The target is UPF0102 protein PEDI_26460 from Persicobacter.

Target sequence: MATNFNSKNKQFGQLGEAIAKEHLQKLGYKILDANFRYRRGEVDLICQDGTFMVFVEVKTRYNAAYGYPEQALGRKQFRQIQAVAAHYLQVKRWKGPIRFDVVAVLFYPRQEIRVFKDFFL

Starting antibody Fv, numbered sequentially along each chain (H: heavy, L: light; target residues have no prefix): VH: QVQLVESGGGVVQPGRSLRLSCAASGFIGIFARYHWVRQAPGKGLEWVALIKVPNGRQYYADSVKGRFTISRDNSKNTVYLQVNTLRAEDTALYYCARFELEIIGDEELEEDYWGQGTLVTVSS VL: QSVLTQPPSVSAAPGQMVTISCSGSSSNLALDDVSWYQHLPGTAPKLLIYDNNQRYSGIPDRFSGSKSGTSVTLGITGLQTGDEADYYCGTQDTRLRRFVFGGGTKLTVL

Modelled complex:
């Protein structure tokens, strides 16, 4: 029970990502890749939204007692996401426009999903 | 090596318009951000607008929203600032700049490229 | 509105040390990405420090950045008359989708 705390955190994050994926699909995003890793970084979802290739970070919280989920995403994590995205663009030889979105998932008191298009400047 | 050259400033009456240009040369990264930053006489630096490459997304300071438009001509590697309905408080030296993070290959690079500025004077 | 607060002026003698503070008034200002710029009269602004404490290429080590609680600080040691300039902190406000400069600090070397 307590000995699998790390596994339960992974399951909670995976649930948040699954919810975000489904929500983005309902919004018309096409899922291209998930949990794409390069060197020390990872991007949760890679999608297409119209002409944009979109790199998505999913932030999940049980409740808002310690702030909303997107508030935990700092500039250092964003730099890591940009590096992974640059590699992905090179591998796919993508020449079109790109965007970085954040999906915030909050579970309590009710499930709330927020999509922040082009979250960073 | 990136170089930025501004042009298009001048003396104009209130309510008139100008088009500022920023001719860019050198490397263009996949996350390049072109900023306009201005400094009014006796005042500090004020961020004005941003256009991102290649997505073309545009962002504006509240003081210029609805009056200024930033744009880019990819074929000429030139960024423009259309400054409409000019007011006395828009009198300033206008810089074109690229700063903040860029990715070149696998390397992160903090950019610090500025032009020398182009002066806009709004006087009646 | 996001505001970066700096003292309007500081002064010290050549060879001495000075610090310049920059603090945010918005919870969306990530102080992990504050940059410092030097603006000498008649020139374009010049990056000194990024990510709060990372020295830009070619900047002497007498310029340093540090973080103290809710504020970021620029330190300049071994002051020279050529350091007399305006100094600005700057950061992104992701909530308001804009870049923000502080009001600037005039450094006088006496």
């Amino acid at each position: 029970m307590a000995t699998n705390f790390n596994s339960k955190n992974k399951q909670f994050g995976q649930l948040g990502e699954a919810i975000a994926k489904e929500h983005l699909q309902k919004l018309g995003y096409k899922i291209l890749d998930a949990n794409f890793r390069y060197r020390r970084g990872e991007v949760d979802l890679i999608c297409q939204d119209g002409t944009f290739m979109v790199f998505v970070e999913v932030k999940t919280r049980y409740n808002a007692a310690y702030g909303y989920p997107e508030q935990a995403l700092g500039r250092k994590q964003f730099r890591q996401i940009q590096a992974v995205a640059a590699h992905y663009l090179q591998v796919k030889r993508w020449k079109g426009p790109i965007r970085f979105d954040v999906v915030a998932v909050l579970f309590y008191p009710r499930q709330e999903i927020r999509v922040f298009k082009d979250f960073f400047l | 090596q990136v170089q930025l050259v501004e042009s298009g400033g001048g003396v104009v009456q209130p309510g008139r318009s100008l088009r500022l240009s920023c001719a860019a040369s050198g490397f263009i990264g996949i996350f390049a951000r072109y900023h306009w930053v201005r400094q009014a006489p006796g005042k500090g630096l004020e961020w004005v607008a941003l256009i991102k490459v290649p997505n073309g997304r545009q962002y504006y300071a509240d003081s210029v929203k609805g009056r200024f438009t930033i744009s880019r001509d990819n074929s000429k590697n030139t960024v423009y600032l259309q400054v409409n309905t000019l007011r006395a408080e828009d009198t300033a030296l206008y810089y074109c700049a690229r700063f903040e993070l860029e990715i070149i290959g696998d390397e992160e690079l903090e950019e610090d490229y500025w032009g020398q500025g182009t002066l806009v004077t709004v006087s009646s | 509105q996001s505001v970066l607060t700096q003292p309007p002026s500081v002064s010290a003698a050549p060879g001495q040390m000075v610090t310049i503070s920059c603090s945010g008034s918005s919870s969306n200002l990530a102080l992990d990405d504050v940059s410092w710029y030097q603006h000498l009269p008649g020139t374009a602004p010049k990056l000194l420090i990024y990510d709060n404490n990372q020295r830009y290429s070619g900047i002497p080590d007498r310029f340093s950045g540090s973080k103290s609680g809710t504020s970021v600080t620029l330190g300049i040691t071994g002051l020279q008359t050529g350091d007399e300039a305006d100094y600005y902190c700057g950061t992104q406000d992701t909530r308001l989708r804009r870049f923000v400069f502080g009001g600037g600090t005039k450094l006088t070397v006496l």

All structures and binding effects here come from computation, not experiment.

## Round 1: three charge changes

With H:Lys52→Glu/H:Asp106→Gln/L:Asp33→Lys, predicted affinity is far lower than for the starting design, which remains the reference. In that design, H:Lys52 in CDR-H2 forms a salt bridge with Asp118, hydrogen-bonds to the Phe120 backbone and rests on Leu121. H:Asp106 pairs with Arg39, and L:Asp33 lies against Arg75.

The variant cannot be placed reliably on the target. Removing two salt bridges and bringing like charges together could explain this, but no single edit can be blamed.

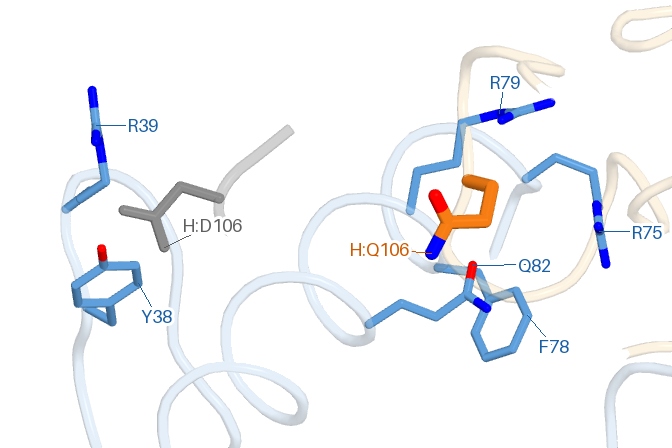
H:Asp106→Gln, overlaid on the earlier pose near Tyr38 and Arg39, with the old side chain gray, the new one orange and target residues blue. Dashes in these pictures mark polar contacts in a single prediction; some don't hold up in repeat predictions, and the text doesn't count them.

## Round 2: CDR-L1

L:Asp33→Ser is predicted to improve binding and becomes the reference. The smaller, neutral serine still touches Arg75. Neighboring L:Asp32 gains a hydrogen bond to the Arg75 backbone and H:Ile103 meets Ala83, although H:Arg33 now sits near the like charge of Arg75. The benefit may come from these adjustments, since the edited residue keeps the same partner.

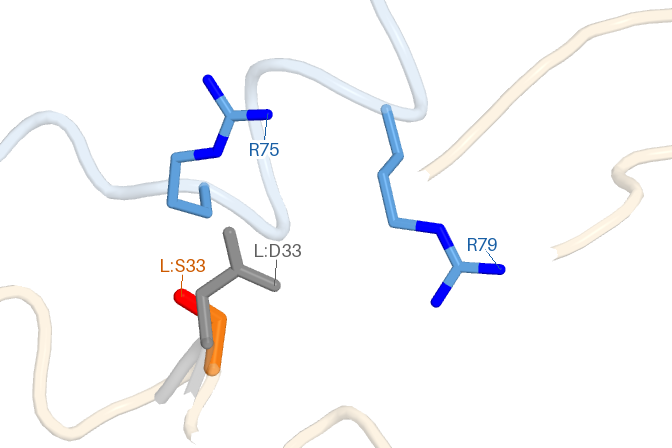
L:Asp33→Ser with Arg75 and Arg79.

## Round 3: CDR-H2

Computed binding goes up with H:Pro54→Tyr, which is carried forward. Tyrosine preserves proline's packing and backbone-to-backbone hydrogen bond with the strand residue Ile98, and also reaches Phe100. Covering more of this hydrophobic patch is a plausible source of the gain.

Elsewhere, H:Glu110 gains a salt bridge with Arg75 and H:Asp106 settles against Arg39. H:Ile30 leaves Ala86, and two light-chain hydrogen bonds to Arg75 disappear.

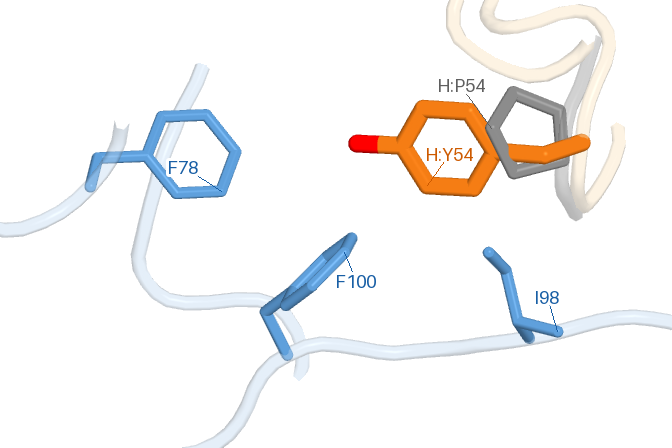
H:Pro54→Tyr with Phe78, Ile98 and Phe100.

## Round 4: both CDR3 loops

H:Asp106→Glu/H:Glu107→Tyr/L:Phe99→Tyr scores level with the reference and is not kept. The longer acid at H:106 retains the Arg39 salt bridge but gives up packing there and a hydrogen bond to Tyr38, suggesting that those extras matter little. H:107 has no stable partner as either residue, and L:99 only grazes Leu121.

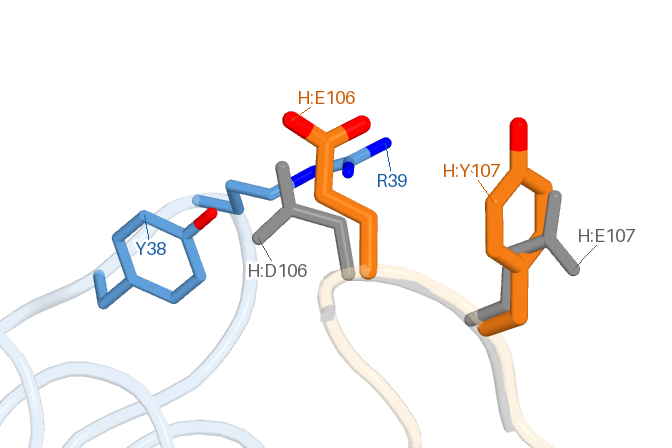
H:Asp106→Glu/H:Glu107→Tyr with Tyr38 and Arg39.

## Round 5: three tryptophans

H:Lys52→Trp/H:Glu100→Trp/L:Arg98→Trp is predicted to impair binding severely, so the reference stands. No dependable pose emerges. Previously H:Glu100 brushed Arg75 and Leu121, L:Arg98 brushed Leu121, and H:Lys52 paired with Asp118. Tryptophan cannot replace that salt bridge, and three bulky rings may crowd the region around Leu121, though their effects cannot be separated.

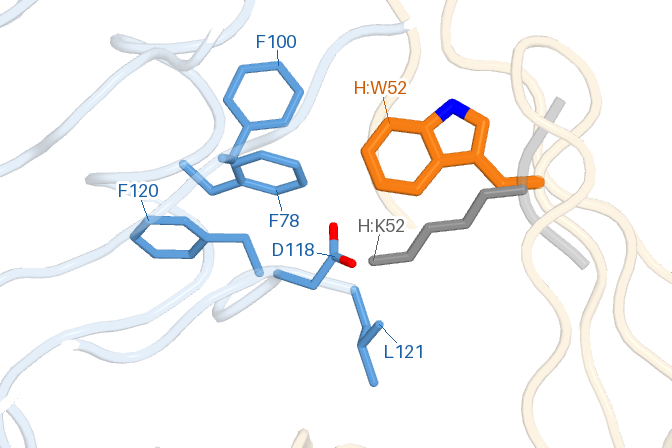
H:Lys52→Trp with Asp118, Phe120 and Leu121.

## Round 6: aromatics in CDR-H3

Predicted affinity is about the same after H:Leu101→Trp/H:Glu108→Tyr/H:Glu110→Trp, and the edits are dropped. Where leucine touched Arg79, H:Trp101 spreads across Arg75, Phe78 and Arg79 and hydrogen-bonds to Gln82. The other two rings lie against Arg79, at the cost of the salt bridges from H:Glu108 to Arg79 and from H:Glu110 to both arginines. Added packing on this helix may simply offset the lost charge pairing.

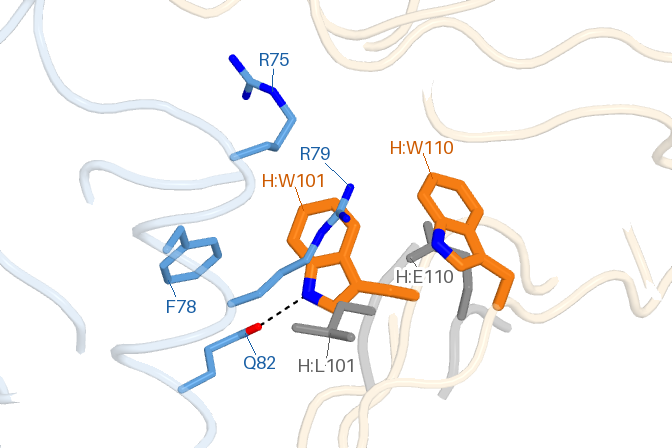
H:Leu101→Trp/H:Glu110→Trp with Arg75, Phe78, Arg79 and Gln82.

## Round 7: position H:107

On its own, H:Glu107→Tyr leaves computed binding essentially unchanged and is not adopted. Neither side chain engages the target consistently, so the ring has no evident surface to cover. H:Ile103 loses contact with Ala86 without apparent cost.

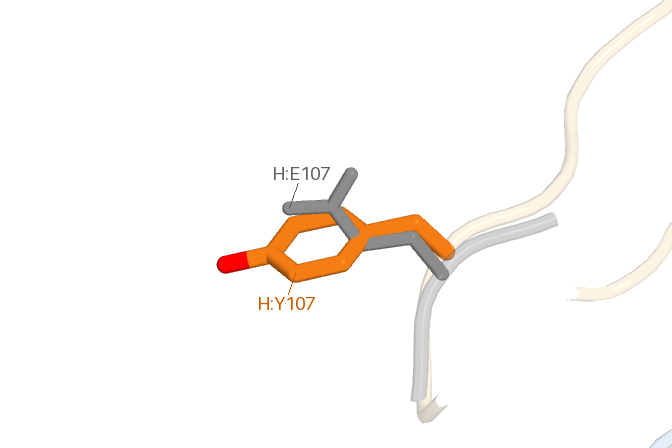
H:Glu107→Tyr, with no target residue close enough to draw.

## Round 8: position H:110

H:Glu110→Gln scores alongside the reference, which stays. Removing the charge ends the salt bridges with Arg75 and Arg79, and glutamine finds no lasting partner. Meanwhile L:Gln92 hydrogen-bonds to Arg75, and H:Ile30 replaces H:Ile103 against Ala86. The salt bridges appear dispensable, perhaps because water competes for them or other contacts compensate.

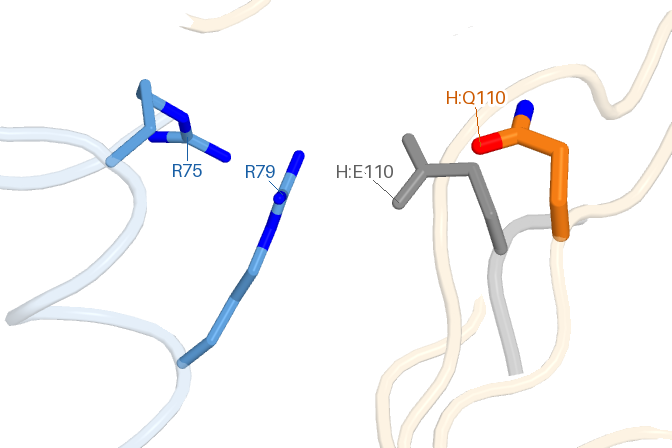
H:Glu110→Gln with Arg75 and Arg79.

## Round 9: position L:99

L:Phe99→Tyr makes no appreciable difference to predicted affinity and is set aside. Both rings sit at the fringe of Leu121, and the added hydroxyl picks up no target hydrogen bond.

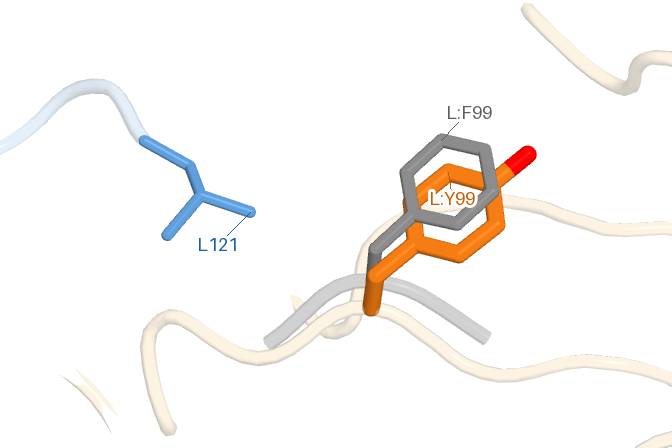
L:Phe99→Tyr beside Leu121.

## Round 10: CDR-L1 and CDR-L3

L:Ser33→Asp/L:Gln92→Ala/L:Thr94→Gln scores above the reference and replaces it. L:33 returns to its starting residue, still against Arg75, and L:Ala92 keeps contact with Leu121 using a much smaller side chain. The clearest change is at L:94, where threonine only skimmed Phe119 but glutamine lies against Phe120 and hydrogen-bonds to the Leu121 backbone.

Glutamine's longer reach plausibly helps, although none of these edits is isolated here. Since serine was favored at L:33 in round 2, the reversion could be a cost that the other edits outweigh.

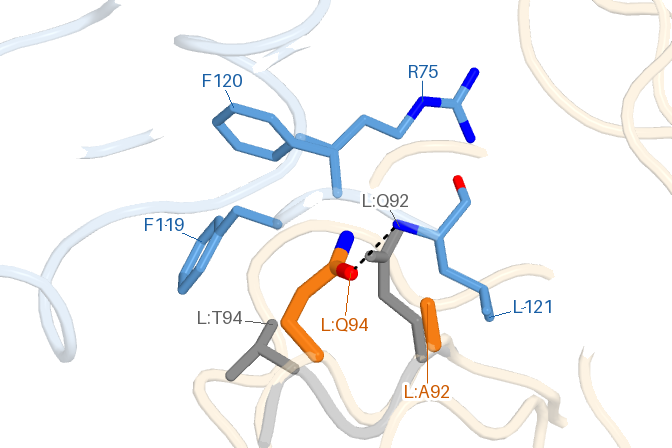
L:Thr94→Gln/L:Gln92→Ala with Arg75, Phe119, Phe120 and Leu121.

## Round 11: position H:109

Computed binding holds steady with H:Leu109→Ser, and the reference is retained. This CDR-H3 position makes no persistent target contact before or after, which fits its tolerance of a small polar residue. H:Arg57 approaches the like-charged Arg99 with no evident penalty.

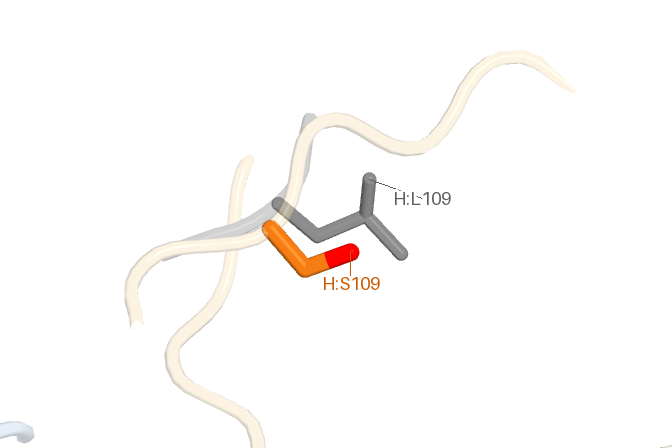
H:Leu109→Ser, with no target residue within drawing range.

## Round 12: L:99 in a new setting

L:Phe99→Tyr, now made on the round 10 design, scores about even with it and is not kept. Either ring still makes only glancing contact with Leu121, so the nearby CDR-L3 edits seem to have opened no role for the hydroxyl.

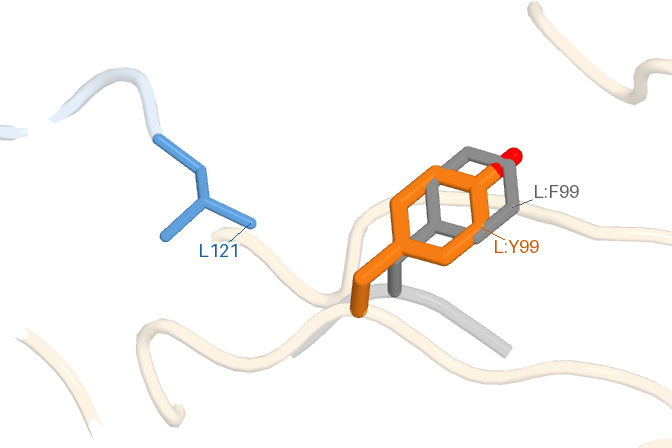
L:Phe99→Tyr next to Leu121.

## Round 13: CDR-H1 and CDR-H3

H:Arg33→Lys/H:Phe99→Trp/H:Glu107→Tyr has little effect on predicted affinity, leaving the reference in place. Lysine preserves arginine's positive charge and hydrogen bond to the Leu121 backbone, and adds packing against that residue. H:99 and H:107 lack steady target contacts in both designs. The result fits a conservative swap accompanied by two edits away from the contact surface.

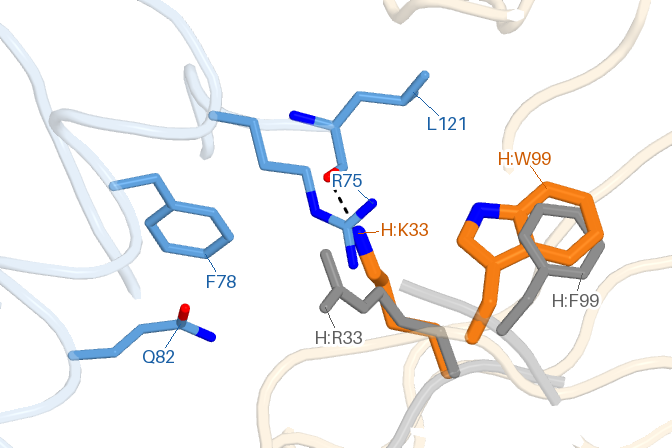
H:Arg33→Lys/H:Phe99→Trp with Arg75, Phe78, Gln82 and Leu121.

## Round 14: position H:52

Computed binding goes down sharply with H:Lys52→Ala, and the edit is discarded. Alanine loses the Asp118 salt bridge, the Phe120 backbone hydrogen bond and the packing on Asp118 and Leu121. The damage spreads along CDR-H2: H:Tyr54 and H:Asn55 lose their hydrogen bonds to the Ile98 backbone, and H:Tyr59 loses its bond to Asp118.

New contacts, including a salt bridge from H:Arg57 to Asp118, do not compensate. Lysine therefore seems to position the whole loop, and its removal may also account for much of the loss in rounds 1 and 5.

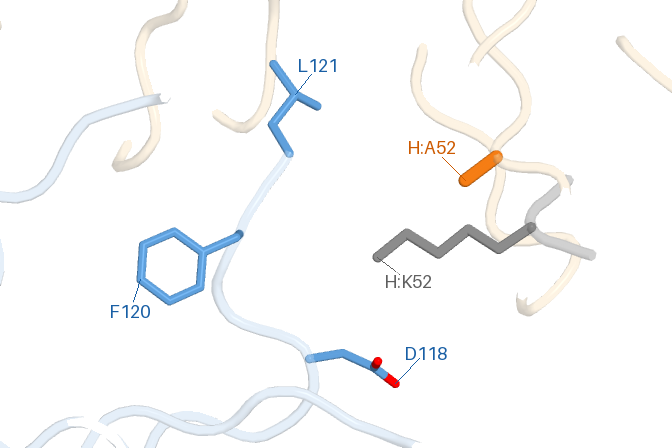
H:Lys52→Ala with Asp118, Phe120 and Leu121.

## Round 15: three heavy-chain loops

H:Phe31→Thr/H:Tyr59→Arg/H:Glu110→Gln scores below the reference and is not carried forward. H:Phe31 in CDR-H1 spans Gln82, Ala85, Ala86 and Leu89 on the helix, plus Ile98 and Phe100 on the strand. Threonine reaches only Gln82 and Phe100, adding a hydrogen bond to Gln82.

H:Arg59 keeps the Leu121 contact and trades tyrosine's hydrogen bond to Asp118 for a salt bridge and a bond to its backbone. H:Gln110 loses the Arg75 salt bridge, an edit tolerated in round 8. Reduced hydrophobic coverage at H:31 is the likeliest cause, though it is not isolated.

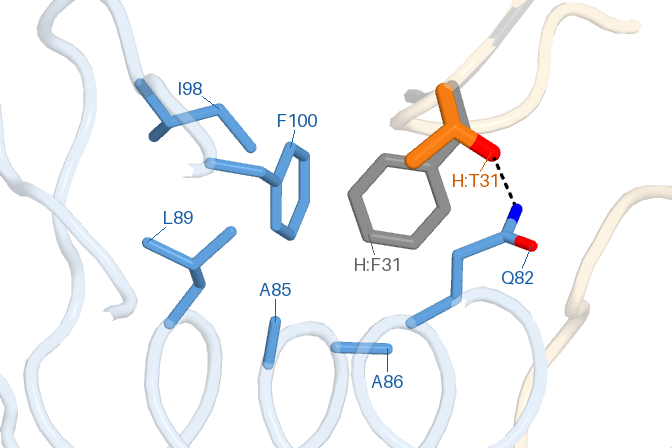
H:Phe31→Thr with Gln82, Ala85, Ala86, Leu89, Ile98 and Phe100.

## Round 16: CDR-H1 and H:103

Predicted affinity is lower with H:Phe31→Asn/H:Arg33→His/H:Ile103→Leu, so the reference holds. Of phenylalanine's partners, asparagine retains only Gln82, with an added hydrogen bond from its own backbone. H:His33 touches Phe78 and Leu121 but lacks arginine's bond to the Leu121 backbone. H:Leu103 only skirts Arg39 and Ala83, while H:Leu101 takes over isoleucine's packing on Ala83. Any of the edits may contribute, but a small polar residue at H:31 again accompanies a predicted loss.

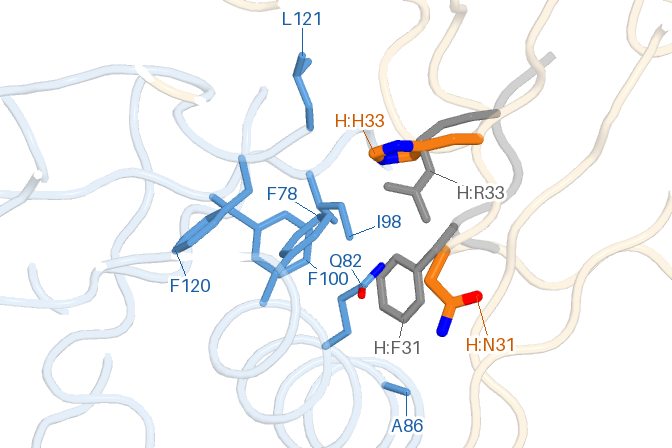
H:Phe31→Asn/H:Arg33→His with Phe78, Gln82, Ile98, Phe100 and Leu121.

## Round 17: position H:54

H:Tyr54→Val is predicted to impair binding, and tyrosine stays. Valine still touches Ile98 but loses Phe100 and the backbone hydrogen bond to Ile98, while H:Ile103 leaves Ala83. Both valine and the original proline fall short of Phe100, suggesting that the ring's reach is what tyrosine adds.

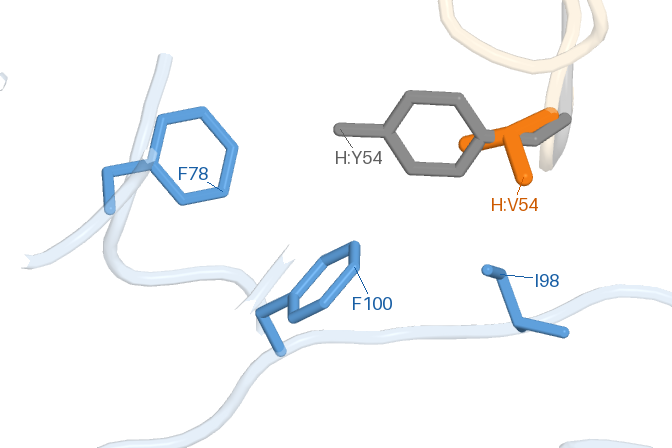
H:Tyr54→Val with Phe78, Ile98 and Phe100.

## The resulting design

The best design is the round 10 reference, which differs from the start by H:Pro54→Tyr/L:Gln92→Ala/L:Thr94→Gln. Its predicted affinity is far higher, and its interface is modelled with confidence.

Final sequence: VH: QVQLVESGGGVVQPGRSLRLSCAASGFIGIFARYHWVRQAPGKGLEWVALIKVYNGRQYYADSVKGRFTISRDNSKNTVYLQVNTLRAEDTALYYCARFELEIIGDEELEEDYWGQGTLVTVSS VL: QSVLTQPPSVSAAPGQMVTISCSGSSSNLALDDVSWYQHLPGTAPKLLIYDNNQRYSGIPDRFSGSKSGTSVTLGITGLQTGDEADYYCGTADQRLRRFVFGGGTKLTVL

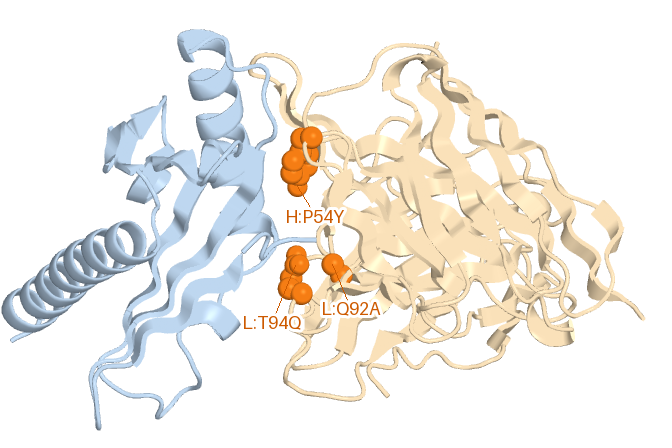
The final complex, with the target pale blue, the binder pale orange and side chains that differ from the start as orange spheres.

## What the predictions favor

At the target's end segment, Asp118 to Leu121, the predictions favor a long, positive side chain that pairs with the acid and bonds to the backbone. H:Lys52 fills this role, and every variant replacing it has much lower computed binding. Supporting hydrogen bonds come from H:Tyr59, arginine or lysine at H:33, and L:Gln94, whose benefit is seen only alongside L:Ala92 and L:Asp33.

Over the hydrophobic patch formed by Ala85, Ala86, Leu89, Ile98 and Phe100, the predictions favor aromatic rings at H:31 and H:54, with the CDR-H2 hydrogen bonds to the Ile98 backbone intact. Avoid shrinking either ring, even in exchange for a polar contact.

The basic residues are more accommodating. Arg39 accepts either acid at H:106, the H:Glu110 salt bridges are dispensable, and extra aromatics against Arg75 and Arg79 bring no net predicted gain. The edits tried at H:99, H:107, H:109 and L:99, which have little or no target contact, offer no computed advantage.